The target was a DNA methylase from Pseudomonas.

Target sequence: MPPKHRPLPAWHKQRARELRTTATDAEVRLWYCLRSGRLGGLKFRRQHPLPPYILDFYCEAAKLAVELDGSQHGGEDDAARTLDLEREGIMVLRFWNDQALKETEAVLQEIYRVASERIALLTL

Starting binder sequence: MPSLRMYETDYSLNIKKAEKNIKKYKKTSKKDSKKKKENFIKILILKILLVRYKTYAIEYKIQKKLNQ

Folding the sequences together gives this model.
Amino acid sequence: MPPKHRPLPAWHKQRARELRTTATDAEVRLWYCLRSGRLGGLKFRRQHPLPPYILDFYCEAAKLAVELDGSQHGGEDDAARTLDLEREGIMVLRFWNDQALKETEAVLQEIYRVASERIALLTL
Amino acid sequence: MPSLRMYETDYSLNIKKAEKNIKKYKKTSKKDSKKKKENFIKILILKILLVRYKTYAIEYKIQKKLNQ
């Protein structure tokens, strides 16, 4: 008879729920700051479709995707995604979910700096 | 300052575009002296961006190796 699977301990299940909640909170926090041109007039879209991908946040003027860690796993999958987006001329900027929650202002400053540099590059 | 490990792109496309634009403006500056002054500022900005992108690309490669 094959051995029965042991269920994960209760603290592991609670840890998984906490990680999922943190990812949701991080996305909501960052969108609140990016929506409606709140970050220096930059126009971001949330959950922007670019099949086969959906980009967490996308600024067309900068050709910049901003993505939170928790939806990109595995180095090879991230590399293939990045190459596909680069083929479309899209730069990807990634942050940890904890950074978006704990260092929100610094994350916003970096997004603004990178987007502004890209806009200058693309329009010169 | 946000962590540099969070940059997943190698900046190669930004570098290529900056280099291409610098070449473009140098060529038009040779052909039209009036544009030489205008293009000097554009070339300076592009050179600053180019240095930044090359620095980011090096930092990204170093950070990626440290995290292996």

All structures and binding outcomes here were computed, and none was measured experimentally.

The binder bearing N14->D was predicted to engage the target more tightly than the starting design did. N14, in the binder's first helix, had donated or accepted a hydrogen bond at target R118 and lain against target L121. Aspartate kept the leucine contact and made a salt bridge with the arginine, probably a better partnership for a group of nearly the same size. The pose also shifted: binder K42 reached target L124, and binder R5 paired with target E110 while approaching the like-charged R113. This variant became the reference, the best design so far and the basis for further mutation.

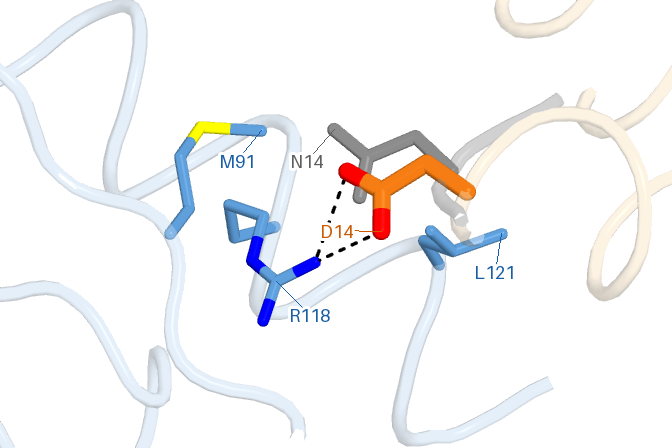
N14->D near target M91, R118 and L121, with the old side chain in gray, the new one in orange and target residues in blue. These views use one predicted model apiece and draw its polar contacts as dashes; only those that persist from model to model count as bonds in the text.

The variant with E8->R and Y53->E, modelled with the target, appeared a much weaker binder than the reference and had no reliable pose. E8, in the binder's N-terminal loop, had formed a salt bridge with target R94, which an arginine would repel. Y53, in the second helix, had rested on target L121, a poor partner for a carboxylate. Either mutation could have been responsible, and both were dropped.

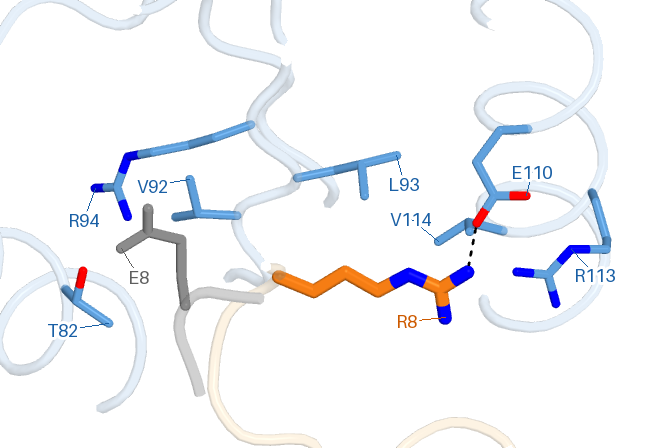
E8->R with target T82, V92, L93, R94, E110, R113 and V114.

T9->R rendered the binder far less potent in the prediction, with no dependable placement on the target. The loop threonine had hydrogen-bonded to target E86. Although arginine complements glutamate in charge, it may have been too long for this space, or unwelcome near target R118. T9 stayed.

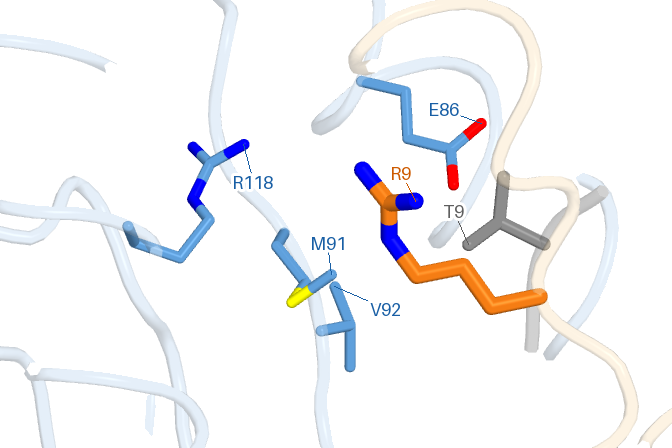
T9->R with target E86, M91, V92 and R118.

Introducing Y53->F gave an improvement in predicted binding. Both rings lay against target L121, so losing the hydroxyl plausibly suited a nonpolar setting. Elsewhere, binder Y56 gained packing against target R113, binder L13 left target E86, and binder R5 moved from target E110 and R113 to the like-charged R94. F53 joined the reference.

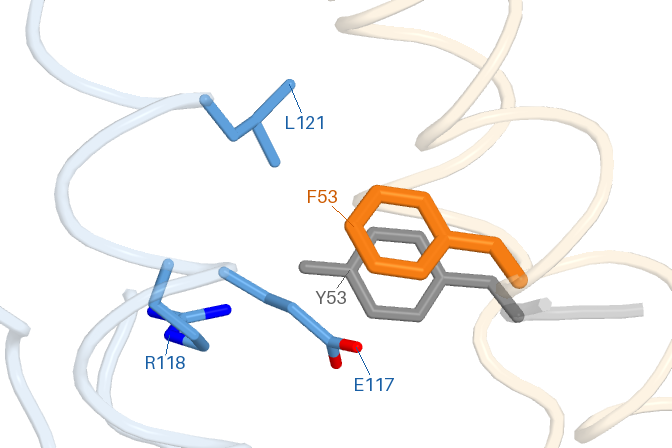
Y53->F with target E117, R118 and L121.

When evaluated, R5->K neither helped nor hurt computed binding. The loop arginine had sat against target R94, and the lysine lay near target R113, exchanging one positive neighbour for another. Binder L4 and M6 gained backbone hydrogen bonds to target Q99 and R94, respectively, and M6 met target W96, without net benefit. The reference kept R5.

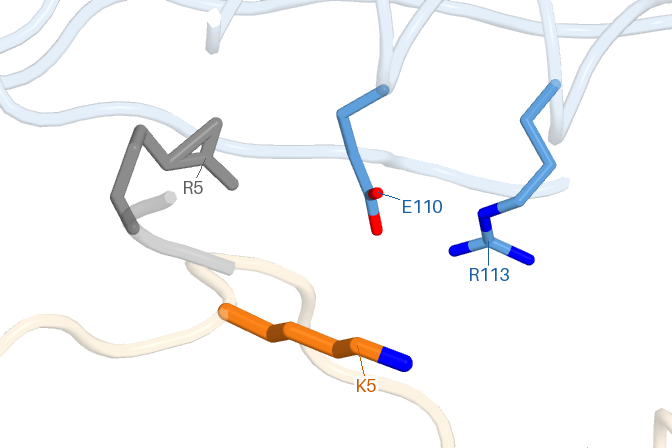
R5->K with target E110 and R113, the old binder superimposed on the new pose.

According to the model, E8->H together with A57->H likely enhanced binding. Position 8 gave up its salt bridge with target R94 and made no lasting contact, while position 57, in the second helix, had none before or after. The pose shifted, bringing binder F53 against target E117 and taking binder R5 away from R94. These indirect changes may have mattered, but the histidines' own contacts did not explain the gain, and neither could be credited alone. Both were carried forward.

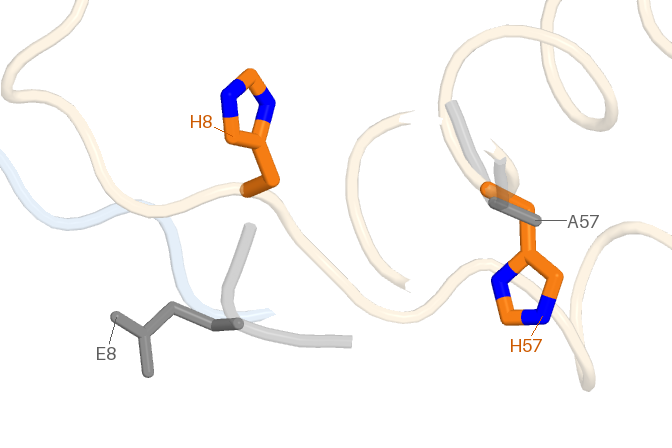
E8->H and A57->H, the old binder superimposed on the new pose, with no target residue close enough to be drawn.

The binder carrying L49->E and Y56->F was predicted to hold the target far less tightly than the reference did, and its pose was uncertain. In the second helix, L49 had nestled against target E117, A120 and L121, while Y56 had both packed against and hydrogen-bonded to target R113 and E117. Glutamate would put a charge on a largely nonpolar patch beside another acid, and phenylalanine would remove the hydrogen-bonding hydroxyl. The two effects could not be separated, and neither mutation was kept.

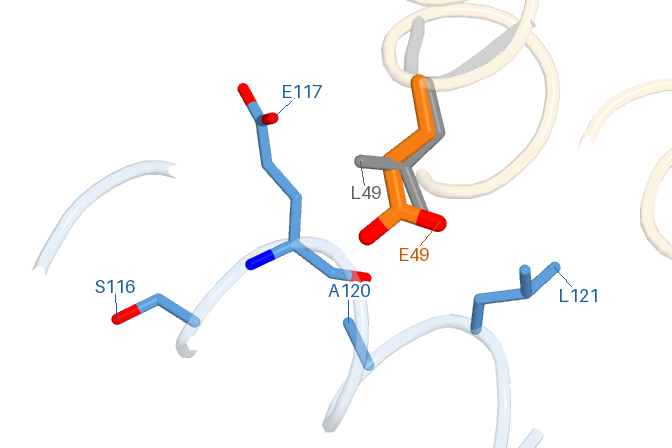
L49->E with target S116, E117, A120 and L121, the variant superimposed on the earlier pose.

With D14->Q and K42->L, the modelled variant seemed a far weaker binder, and no convincing complex emerged. Glutamine, longer and neutral, could not reproduce the salt bridge from D14 to target R118. K42, in the second helix, had touched target L124, for which leucine would seem a reasonable partner. Loss of the bridge was thus a plausible cause, though not an isolated one. The reference was unchanged.

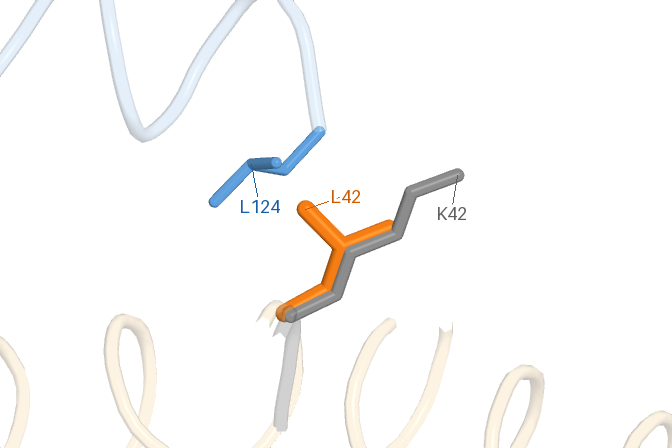
K42->L with target L124, the variant superimposed on the earlier pose.

F53->I made the binder much less potent in the model. The phenyl ring had covered target E117 and L121, whereas isoleucine kept no consistent contact. Since tyrosine had also reached L121, the position appeared to need the length and flat face of a ring, beyond mere hydrophobicity. F53 was retained.

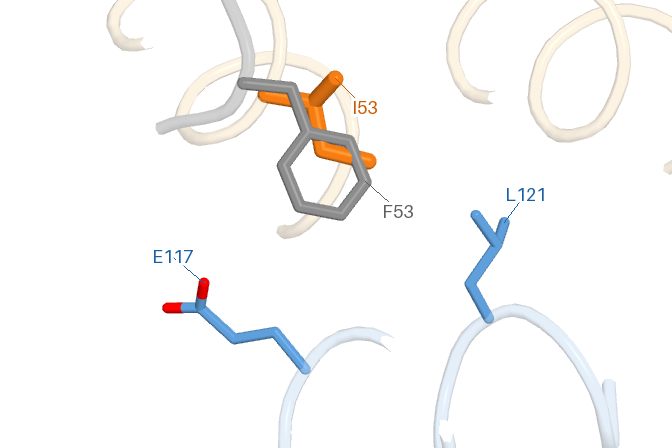
F53->I with target E117 and L121.

Substituting L46->P brought a steep decline in expected binding and left the pose unresolved. L46 had lain against target L124. Proline offers less nonpolar reach and lacks the amide hydrogen that a helix needs, so it probably cost that contact and may have distorted the second helix. It was discarded.

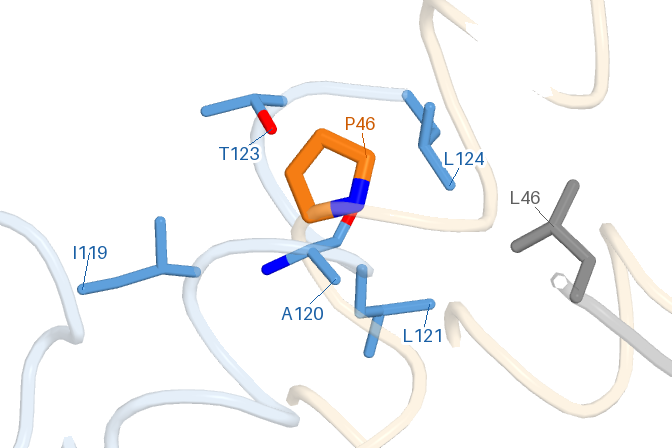
L46->P with target I119, A120, L121, T123 and L124, the variant superimposed on the earlier pose.

On evaluation, R5->F left predicted binding about where it was. Arginine had by then been leaning on target W96, and phenylalanine settled instead against target Q99, A106 and V107. With arginine, lysine and phenylalanine faring alike, this loop position seemed to contribute little that was specific. R5 remained.

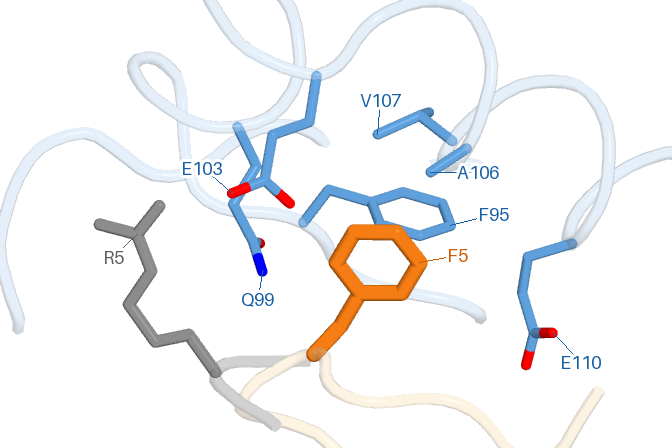
R5->F with target F95, Q99, E103, A106, V107 and E110, the old binder superimposed on the new pose.

The model indicated that N21->K likely strengthened binding. The asparagine, in the first helix, had hydrogen-bonded to the backbone of target L124. Lysine reached the backbone of target L121, L122 and L124, and also packed against L124. Carbonyl groups at the C-terminal end of a helix lack their usual partners, and a positive donor on a long chain was probably well suited to capping them. K21 entered the reference.

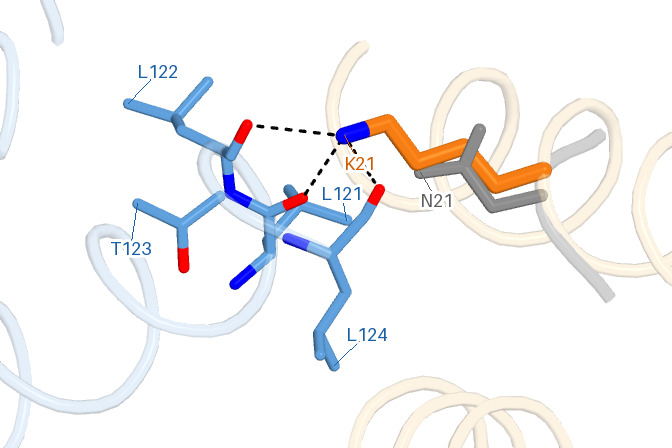
N21->K with target L121, L122, T123 and L124.

The binder with L4->I was computed to engage the target about as tightly as the reference did. L4, in the N-terminal loop, had made a backbone hydrogen bond to target Q99, which isoleucine only grazed. The bond was apparently dispensable, but the mutation offered no advantage and was set aside.

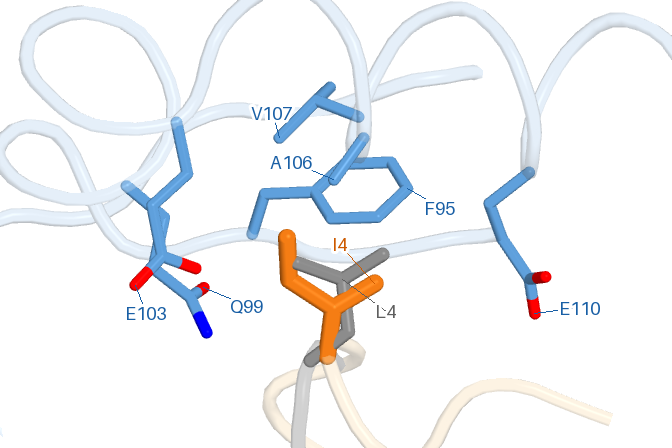
L4->I with target F95, Q99, E103, A106, V107 and E110.

The Y25->F variant, modelled in the complex, seemed no different as a binder. This first-helix ring still rested on target L124 but lost its hydrogen bond to that residue's backbone, while binder R5 gained a backbone hydrogen bond to target Q99. The hydroxyl was evidently not essential, perhaps because K21 already served the same stretch of backbone. The reference kept Y25.

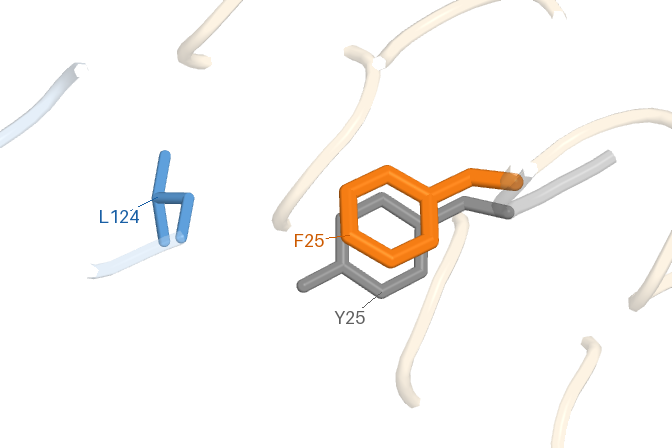
Y25->F with target L124.

Y7->Q combined with L46->K rendered the binder far less potent by prediction, without a trustworthy pose. Y7, in the loop, had no persistent target contact in the reference, whereas L46 lay against target L124. A charge at that nonpolar contact was the more obvious suspect, consistent with the proline result, but a role for Y7 could not be excluded. Both mutations were rejected.

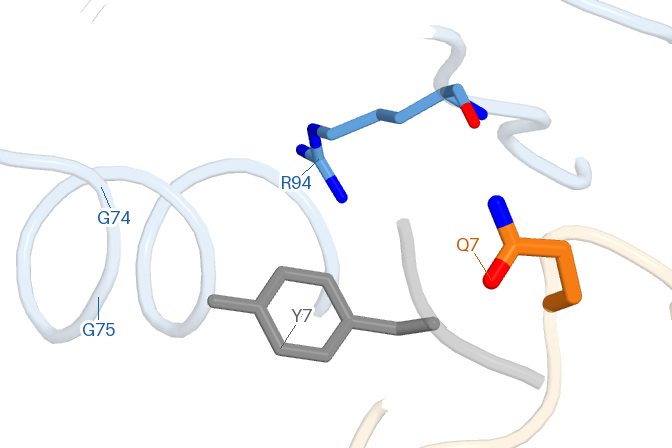
Y7->Q with target G74, G75 and R94, the variant superimposed on the earlier pose.

Introducing S3->N produced no real shift in modelled binding. Near the binder's N-terminus, serine and asparagine alike only brushed target Q99, so exchanging one small polar group for another presumably had little to affect. S3 was kept.

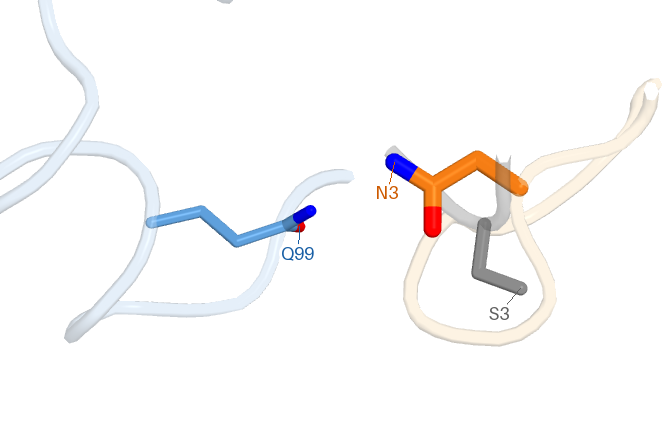
S3->N with target Q99.

The best design overall carried N14->D, Y53->F, E8->H, A57->H and N21->K. It was predicted to bind far better than the starting design, with a confidently modelled interface.

Final binder sequence: MPSLRMYHTDYSLDIKKAEKKIKKYKKTSKKDSKKKKENFIKILILKILLVRFKTYHIEYKIQKKLNQ

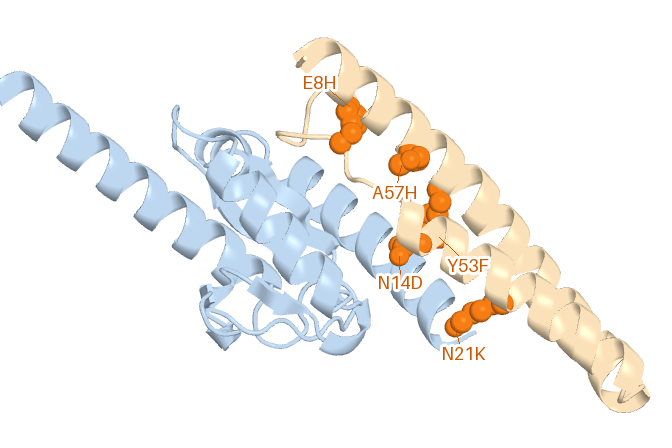
The final complex, with the target in pale blue, the binder in pale orange and the side chains that differ from the start as orange spheres.

The predictions favored a binder that gripped the target's last helix and its end, from R113 to L124. On the binder's first helix, they preferred a short acid at position 14 for target R118 and a long positive donor at 21 for the backbone at the helix end, with either tyrosine or phenylalanine at 25 against L124. On the second helix, they favored a ring at 53 over target E117 and L121, phenylalanine above tyrosine. They also supported keeping leucine at 46 and 49, and Y56 against target R113 and E117, although 49 and 56 were only changed together. Binder R52 bridged to E117 but was never varied.

In the binder's loop, positions 3 to 5 tolerated the substitutions tried, and H8 was favored only as tested alongside H57 in the second helix. The predictions argued against arginine at 9, isoleucine at 53 and proline at 46. Less directly, from paired mutations, they discouraged removing the charge at 14 or placing charges at 46, 49 or 53, where the binder met the target's leucines.